# Fitting a minibinder to CcmA

The starting design is a 92-residue minibinder that lays a strand and a helix against its target, the cell shape determination protein CcmA from Spirochaetales. All structures and effects on binding described here are computed, not measured, and may be mistaken.

Target sequence, possibly a single domain: MYEIKDSKPFDTDEEDFDTVMASDISFTGNIRFSKPFMIKGKMNGTIEASSDLLIDTNAEVNADISTERVLVRGKVVGNIKGKKLVYVASTGSVIGDISSAQVVLEPGSVFSGKCSMSGM

Starting binder: DKNPGPSPGFYPFRFTLKVPKKGDKNKKKPEVIDFPVPAKFDSPEFSQKFLKKALEKYKEYKKNPNLSPEEIKKKLEKALKEILKELEKEQQ

Modelled complex:
């Protein structure tokens, strides 16, 4: 019997994010951030950061992503480098390569590409 | 040499707002805001602060039901210029 308290890989409450891109926004360009960022809308381009990224359930991201930790609940087309963690939730979909020290794919998630775990 | 005119800038922020327009049937055309930012401001801290402030202004304007999508675009474009000036002063 383990008495281990459930802990999320990182917070998923909107109030814990510094910046939230609303679902009615479609952004094209380069997003760079150093504090937690949540995407609920559409994103095209690149994401280069050093913090937590949450891609929410209805979000559509066509971008190459490089940051510390990524939680994918929506759709990503592109390569993901999550230095510490890439977590693809049951609603999440990734088409492209994933590189991270730790990769978690929940049952029901969709992943098509190469997965590389460096152990860093 | 690749000169598209007087202010080709760096384009890290292009907003496409998906707003309904009366009279447009079938397919709704979004309002597009292109806001070039000079390359010297391309840092994670600046980029996130700028985008955060821009998104907060959009949320503020969107709450006003009397503003048309075109009016929101104009207000946001003005706000983006003011935000850029504000952040420039903070970077001394």
């Amino acid at each position: 019997m383990y008495e281990i308290k459930d802990s999320k890989p990182f917070d998923t409450d909107e109030e814990d994010f510094d910046t939230v891109m609303a679902s009615d926004i479609s952004f094209t360009g380069n997003i760079r951030f150093s504090k937690p960022f949540m995407i609920k809308g559409k994103m095209n381009g690149t994401i280069e950061a050093s913090s937590d990224l949450l891609i929410d359930t209805n979000a559509e991201v066509n971008a190459d992503i490089s940051t510390e930790r990524v939680l994918v609940r929506g759709k990503v087309v592109g390569n993901i480098k999550g230095k510490k963690l890439v977590y693809v939730a049951s609603t999440g979909s990734v088409i492209g390569d994933i590189s991270s020290a730790q990769v978690v794919l929940e049952p029901g998630s969709v992943f098509s590409g190469k997965c590389s775990m460096s152990g860093m | 040499d690749k000169n598209p005119g007087p202010s080709p800038g760096f384009y890290p922020f292009r907003f496409t707002l998906k707003v309904p327009k009366k009279g447009d049937k079938n397919k709704k055309k979004p309002e597009v805001i292109d806001f070039p930012v000079p390359a010297k401001f391309d840092s994670p801290e600046f980029s996130q602060k700028f985008l955060k402030k821009a998104l907060e202004k959009y949320k503020e304007y969107k709450k006003n039901p009397n503003l048309s999508p075109e009016e929101i675009k104009k207000k946001l474009e003005k706000a983006l210029k003011e935000i850029l000036k504000e952040l420039e002063k903070e970077q001394q």

The binder's first strand runs along the edge of a target strand. Its Arg14 and Thr16 form backbone hydrogen bonds with the target's Thr28 and Ser26, while its Phe13 and Phe15 rest on the target's Phe27. In a loop, binder Asp42 forms a salt bridge with the target's Arg32.

The binder's first helix supplies the rest. Pro44 and Ser47 lie against the target's Arg32, and Gln48 hydrogen-bonds to the target's Asp18 and Thr19 and the backbone of its Ser34 and Lys35. Binder Leu51 meets the target's Phe27, Ile31 and Phe37, and binder Leu55 meets its Met21. Lys52 pairs with the target's Asp18, while Tyr58 and Lys62 engage its Asp24.

Each round mutates the template, meaning the best binder so far, and is judged against it.

## Round 1: Leu17→Ile / Asp42→Glu

What comes of Leu17→Ile in the first strand and Asp42→Glu in the loop?

Prediction: The variant scores level with the template, which stays. Glu42 keeps the salt bridge and backbone hydrogen bond to the target's Arg32, although binder Pro44 and Ser47 lose their packing there. Residue 17 remains marginal, grazing the target's Asp24 instead of its Ile25.

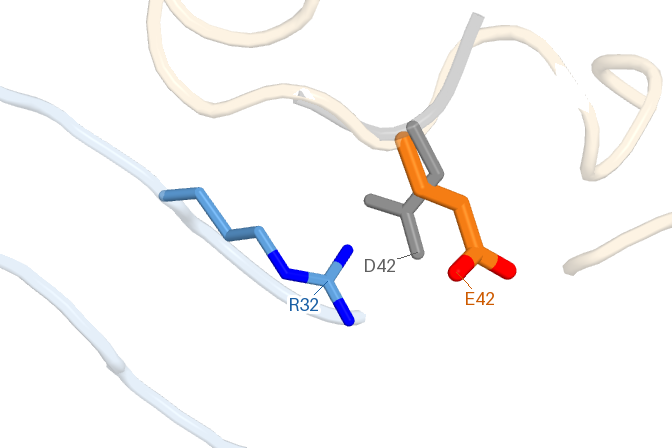
Asp42→Glu beside the target's Arg32, with the old side chain gray, the new one orange and target residues blue. The close-ups each come from a single predicted structure, whose polar contacts are dashed; the discussion ignores those that don't recur across predictions.

## Round 2: Pro12→Ala / Pro44→Phe / Gln48→Met

How does the design fare with Pro12→Ala in the strand and Pro44→Phe / Gln48→Met in the helix?

Prediction: Modelled binding is far weaker, and the mutations are dropped. No reliable pose emerges, so only the old contacts offer clues. Methionine cannot reproduce the hydrogen bonds of Gln48, and phenylalanine may crowd the spot where Pro44 meets the target's Arg32 and Phe33. Pro12 makes only glancing contact, but no mutation is tested alone.

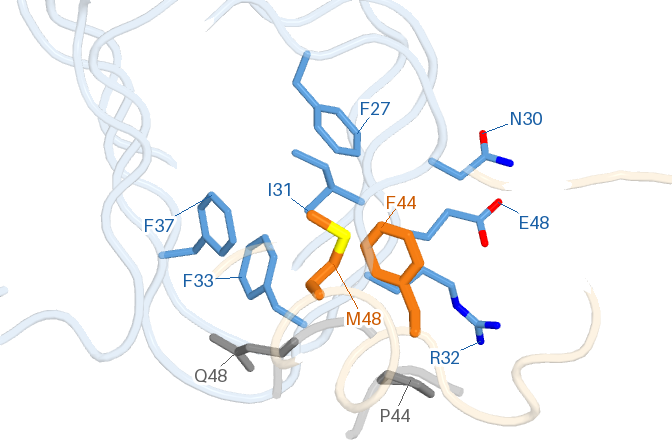
Gln48→Met / Pro44→Phe laid onto the earlier pose, near the target's Ile31, Arg32, Phe33 and Phe37.

## Round 3: Lys28→Arg / Leu55→Phe / Lys62→Arg

What follows from Lys28→Arg in a loop and Leu55→Phe / Lys62→Arg in the helix?

Prediction: This variant scores above the template and replaces it, carrying all three mutations forward. Where Leu55 reaches only the target's Met21, Phe55 also covers its Thr19, Val20 and Ile25. A broad ring plausibly suits this largely nonpolar patch, making it the likeliest contributor. Arg62 preserves the salt bridge to the target's Asp24, and binder residue 28 has no lasting contact in either form.

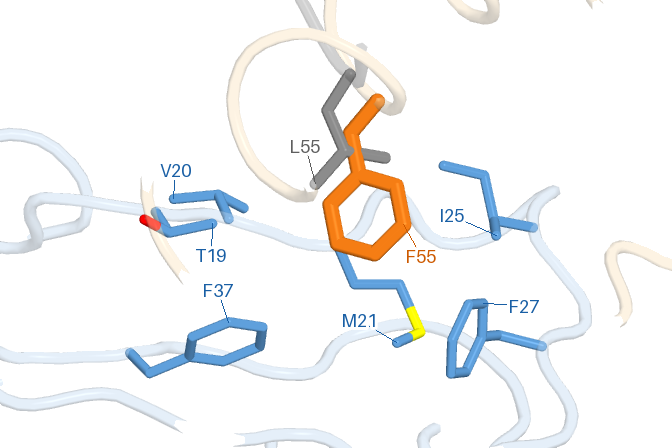
Leu55→Phe among the target's Thr19, Val20, Met21 and Ile25.

## Round 4: Phe13→Leu / Gln48→Asn / Tyr58→Leu

What is the effect of shrinking a strand residue and two helix residues with Phe13→Leu / Gln48→Asn / Tyr58→Leu?

Prediction: The score falls far below the template's, so nothing is kept. Asn48 bonds to the target's Ser34 but loses the hydrogen bonds to its Asp18, Thr19 and Lys35, suggesting that the shorter amide cannot span the site. Leu58 retains the target's Ile25 but gives up its Asp24. Leu13 still meets the target's Phe27, which binder Phe55 now reaches too.

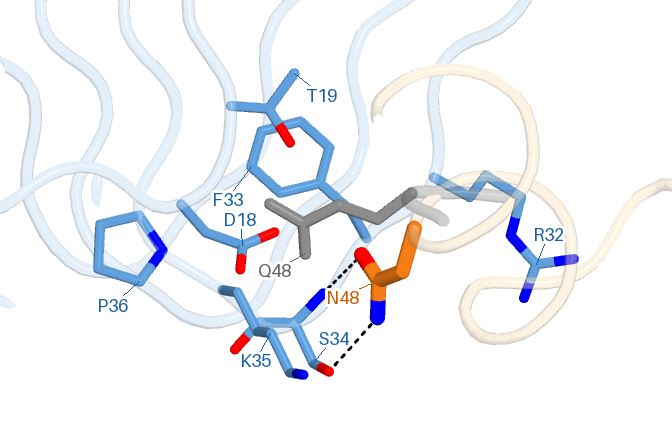
Gln48→Asn near the target's Asp18, Thr19, Phe33, Ser34 and Lys35.

## Round 5: Phe15→Val / Phe55→Leu

Where do Phe15→Val in the strand and Phe55→Leu in the helix leave the design?

Prediction: They weaken predicted binding, and the template keeps both rings. Val15 only brushes the target's Phe27, where Phe15 sits firmly, and Leu55 retreats to the target's Met21 alone. Reduced nonpolar coverage probably explains the loss, though the share of each mutation is unknown.

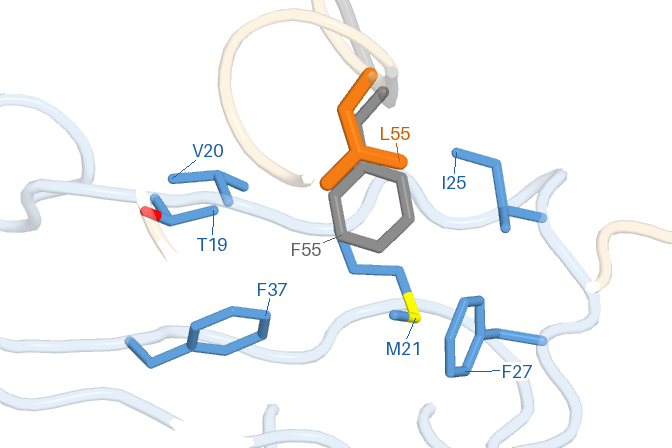
Phe55→Leu beside the target's Thr19, Val20, Met21 and Ile25.

## Round 6: Asp42→Tyr / Lys52→Asp

What happens with Asp42→Tyr in the loop and the helix charge reversal Lys52→Asp?

Prediction: The score hardly moves, and the template stands. The salt bridges to the target's Arg32 and Asp18 disappear, as does the bond from binder Gln48 to that aspartate. However, Tyr42 lies against the target's Asn30 and Arg32, hydrogen-bonding to both, and Gln48 gains contact with the target's Phe37. Asp52 still meets the target's Thr19. Either the gains offset the losses or these salt bridges contribute little.

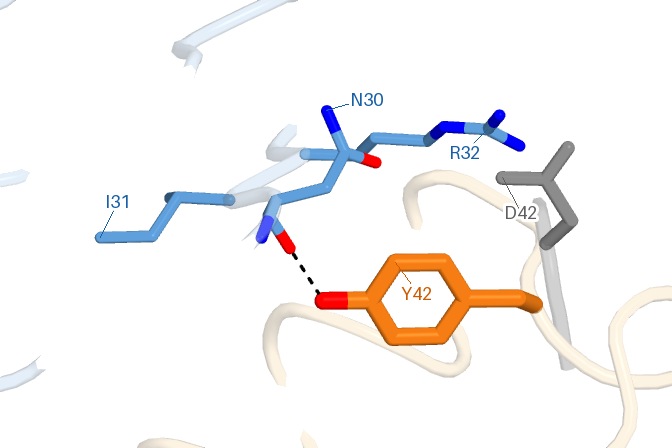
Asp42→Tyr alongside the target's Asn30, Ile31 and Arg32.

## Round 7: Lys2→Arg / Arg14→Lys

How does the binder respond to Lys2→Arg near its N-terminus and Arg14→Lys in the strand?

Prediction: Computed binding is essentially unchanged, and neither mutation is adopted. Binder residue 2 has no persistent contact either way. Lys14 keeps the packing and backbone hydrogen bond with the target's Thr28, a bond that needs no particular side chain. Binder Lys18 comes near the target's like-charged Lys42, without evident cost.

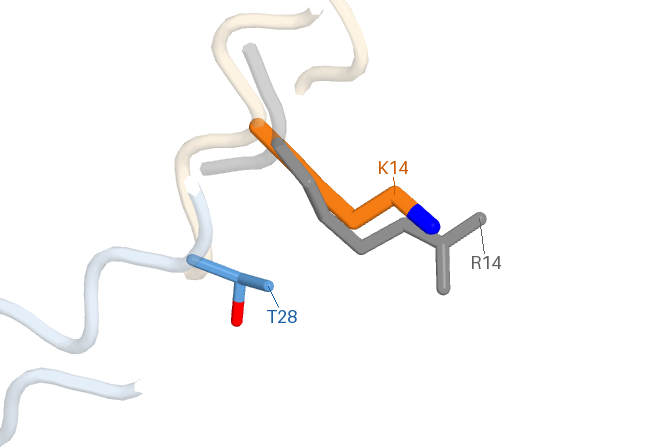
Arg14→Lys next to the target's Thr28.

## Round 8: Phe13→Ile / Asp42→Tyr

What does Phe13→Ile in the strand do when paired with Asp42→Tyr in the loop?

Prediction: The pair scores about even with the template and is set aside. Ile13 maintains contact with the target's Phe27, so a ring seems optional here. Tyr42 again trades the salt bridge for packing on the target's Arg32 and a bond to its Asn30 backbone. The backbone bond to the target's Arg32 now comes from binder Ser47.

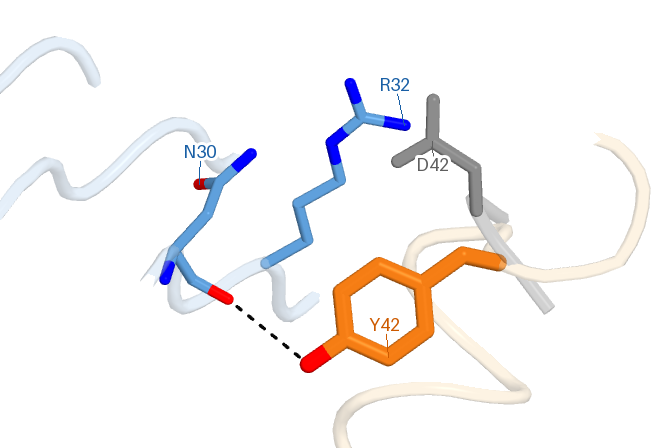
Asp42→Tyr with the target's Asn30 and Arg32.

## Round 9: Thr16→Ile / Leu51→Ala

What results from Thr16→Ile in the strand and Leu51→Ala in the helix?

Prediction: Expected binding weakens sharply, leaving the template in place. Ala51 loses the target's Phe27, Ile31 and Phe37 and merely skims its Thr19, probably leaving a hydrophobic hollow unfilled. Binder Phe15 shifts from the target's Phe27 to its Ile25, and binder Lys18 again nears the target's Lys42. Ile16 preserves the contacts with the target's Ser26, so the alanine is the stronger suspect.

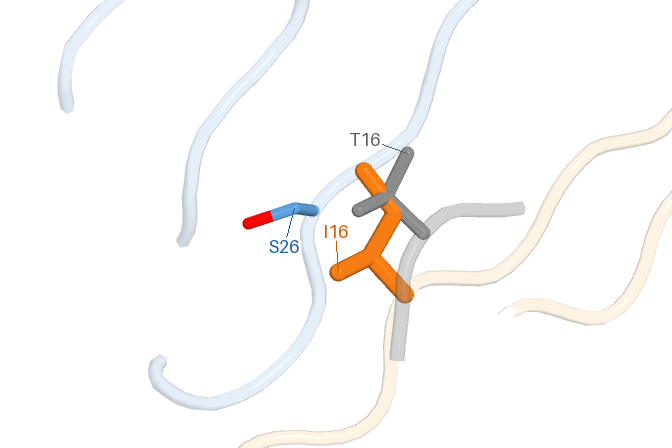
Thr16→Ile against the target's Ser26.

## Round 10: Glu45→Met / Gln48→Phe

How do the nonpolar helix mutations Glu45→Met / Gln48→Phe turn out?

Prediction: The variant scores far below the template and is discarded. The binder cannot be placed with confidence. Glu45 has only a faint contact with the target's Ser34, whereas Gln48 holds a network of hydrogen bonds that phenylalanine cannot make. Together with rounds 2 and 4, this points to a need for glutamine's reach and polarity, though it is never changed alone.

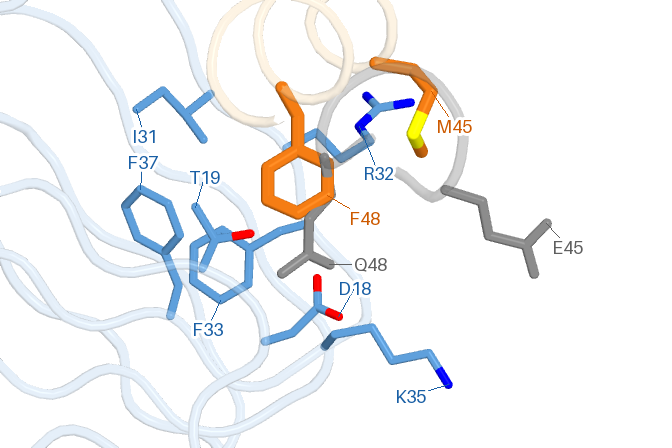
Gln48→Phe / Glu45→Met near the target's Asp18, Thr19, Phe33 and Lys35.

## Round 11: Lys18→Asn / Ile33→Val

What changes with Lys18→Asn just past the first strand and Ile33→Val in the second?

Prediction: Modelled binding is stronger, and both mutations enter the template. Lys18 has no stable contact, but Asn18 hydrogen-bonds to the target's Asp24 backbone and to its Ser26, in effect extending the strand pairing. That probably outweighs the lost packing of binder Arg14 on the target's Thr28. Binder residue 33 makes no regular contact before or after.

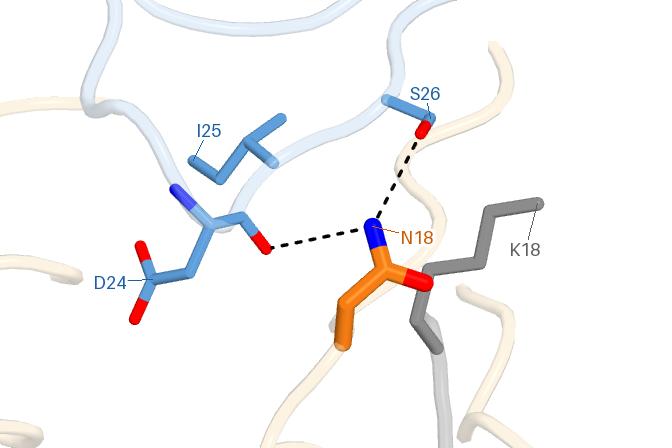
Lys18→Asn beside the target's Asp24, Ile25 and Ser26.

## Round 12: Lys52→Asn / Lys59→Phe

What comes of replacing two helix lysines through Lys52→Asn / Lys59→Phe?

Prediction: The score drops far below the template's, and both lysines stay. Asn52 exchanges the salt bridge to the target's Asp18, and packing on its Asp18 and Thr19, for a bond to the aspartate's backbone. Phe59 settles on the target's Ala22, whereas Lys59 just grazes its Glu14. Since round 6 tolerates losing the same salt bridge, the contacts do not readily explain so large a fall.

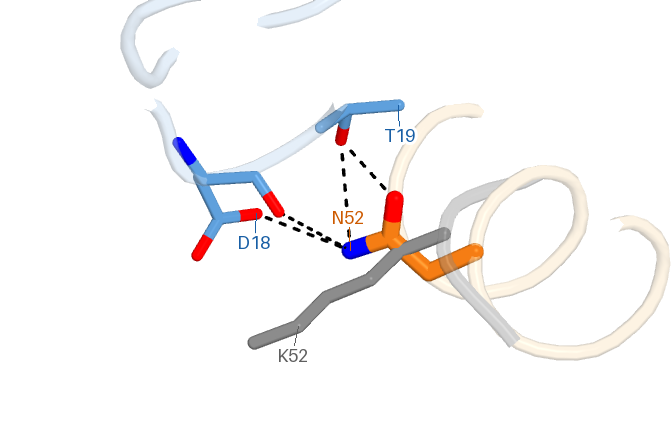
Lys52→Asn facing the target's Asp18 and Thr19.

## Round 13: Thr16→Ile / Glu45→Asp / Tyr58→Phe

How does Thr16→Ile in the strand combine with Glu45→Asp / Tyr58→Phe in the helix?

Prediction: The combination scores below the template and is not retained. Phe58 stays against the target's Asp24 and Ile25 but loses the hydrogen bond to that aspartate and the contact with the target's Ala22. Asp45 gains a hydrogen bond to the target's Ser34, and Ile16 keeps its contacts with the target's Ser26. These mixed changes do not establish a cause.

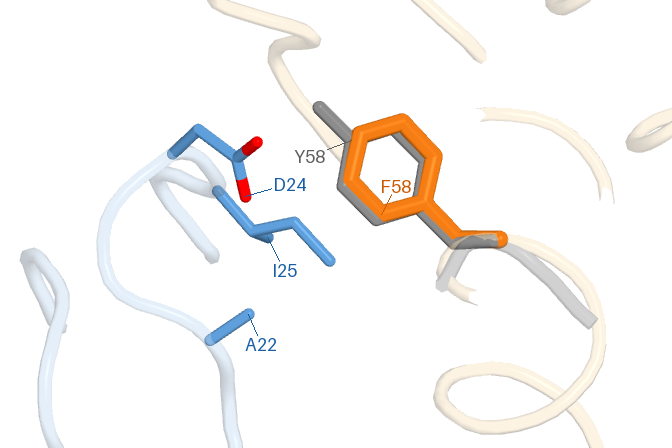
Tyr58→Phe near the target's Ala22, Asp24 and Ile25.

## Round 14: Asn18→Tyr / Lys52→Val

What follows from Asn18→Tyr in the loop and Lys52→Val in the helix?

Prediction: Computed binding is much weaker, so the template is unchanged. No dependable pose is found. Tyrosine may be too bulky to reproduce asparagine's bonds to the target's Asp24 and Ser26. Valine cannot pair with the target's Asp18 and is also a poor helix former. Either mutation could be responsible.

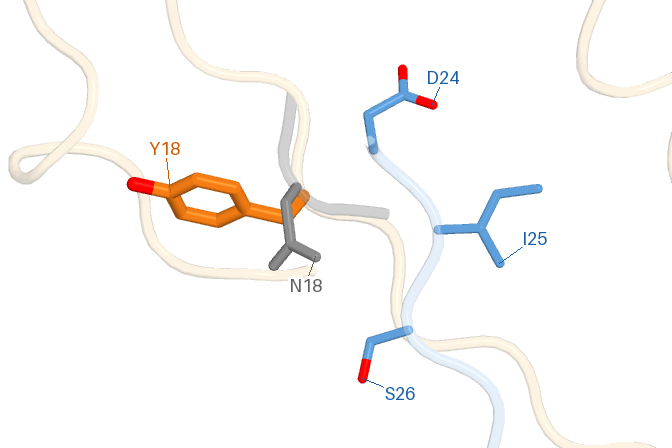
Asn18→Tyr by the target's Asp24, Ile25 and Ser26.

## Round 15: Pro12→Leu / Tyr58→Phe

Where do Pro12→Leu in the strand and Tyr58→Phe in the helix take the design?

Prediction: The variant scores above the template and succeeds it, keeping both mutations. Leu12 only skims the target's Thr28 and Gly29, much as Pro12 skims its Thr28, but binder Arg14 regains its packing on that threonine. Removing proline may let the strand settle better. Phe58 loses the same contacts as in round 13, so its missing hydroxyl appears affordable, and the earlier decline may stem from Ile16 or Asp45.

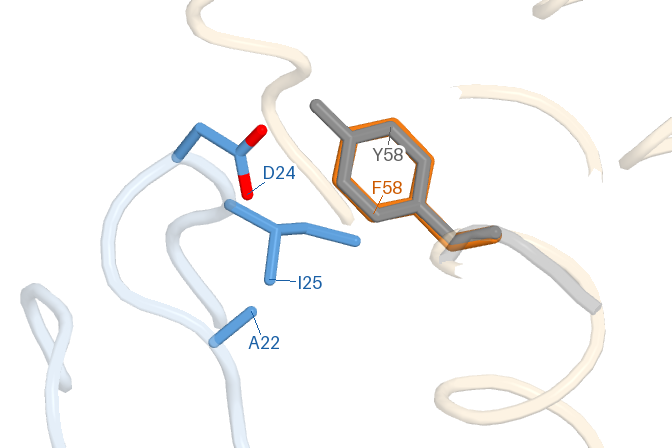
Tyr58→Phe with the target's Ala22, Asp24 and Ile25.

## Round 16: Lys25→Pro / Lys74→Gln

What is the effect of Lys25→Pro in a loop and Lys74→Gln in the second helix?

Prediction: The score is much the same, and the template stays. Neither binder position holds a contact with the target before or after, which fits the lack of change.

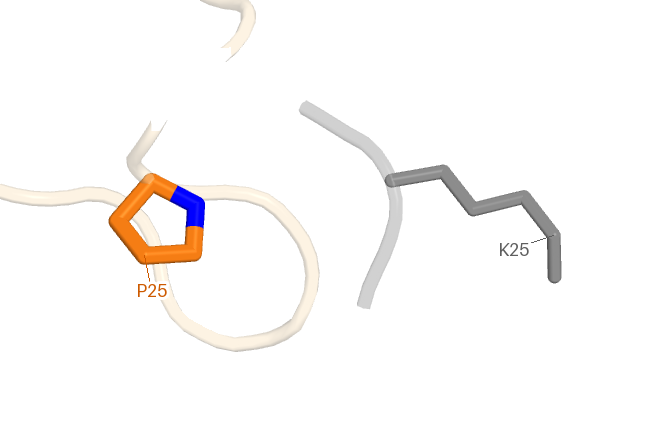
Lys25→Pro with the old binder laid onto the new pose and no target residue close enough to draw.

## The resulting design

The round 15 variant is the best overall, scoring far above the start with a confidently predicted interface. It carries Pro12→Leu / Lys18→Asn / Lys28→Arg / Ile33→Val / Leu55→Phe / Tyr58→Phe / Lys62→Arg.

Final binder: DKNPGPSPGFYLFRFTLNVPKKGDKNKRKPEVVDFPVPAKFDSPEFSQKFLKKAFEKFKEYRKNPNLSPEEIKKKLEKALKEILKELEKEQQ

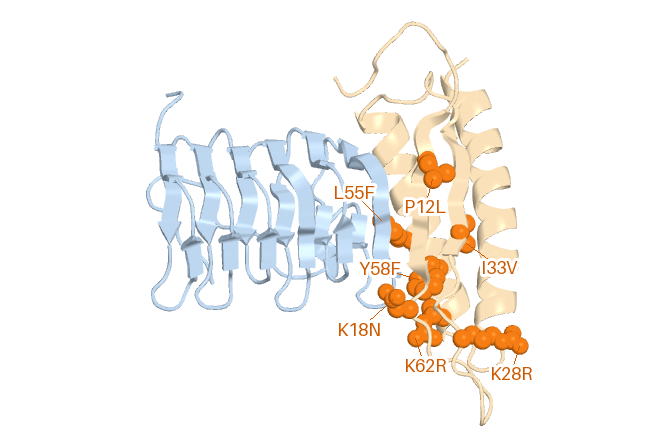
The final complex, with the target pale blue, the binder pale orange and side chains that differ from the start as orange spheres.

## What CcmA wants from a binder

Although mutations are always tested in groups, the predictions favor a well-filled nonpolar interface. Binder Leu51 covers the target's Phe27, Ile31 and Phe37, and binder Phe55 covers its Thr19, Met21 and Ile25. Phe15 and Phe58 add rings against the target's Ile25, while binder position 13 accepts phenylalanine or isoleucine on the target's Phe27.

They also favor precise hydrogen bonding. Binder residues 14 and 16 pair with the target's strand through their backbones, Asn18 extends that pairing, and Gln48 spans the target's Asp18, Thr19, Ser34 and Lys35. Charge pairing looks more negotiable. Binder position 42 accepts aspartate, glutamate or tyrosine, and lysine and arginine at 62 both reach the target's Asp24. Lysine remains the cautious choice at 52.

The predictions argue against shrinking the binder's nonpolar side chains at 15, 51 and 55, making Gln48 shorter or nonpolar, and, less certainly, putting bulky rings at 18, 44 or 59.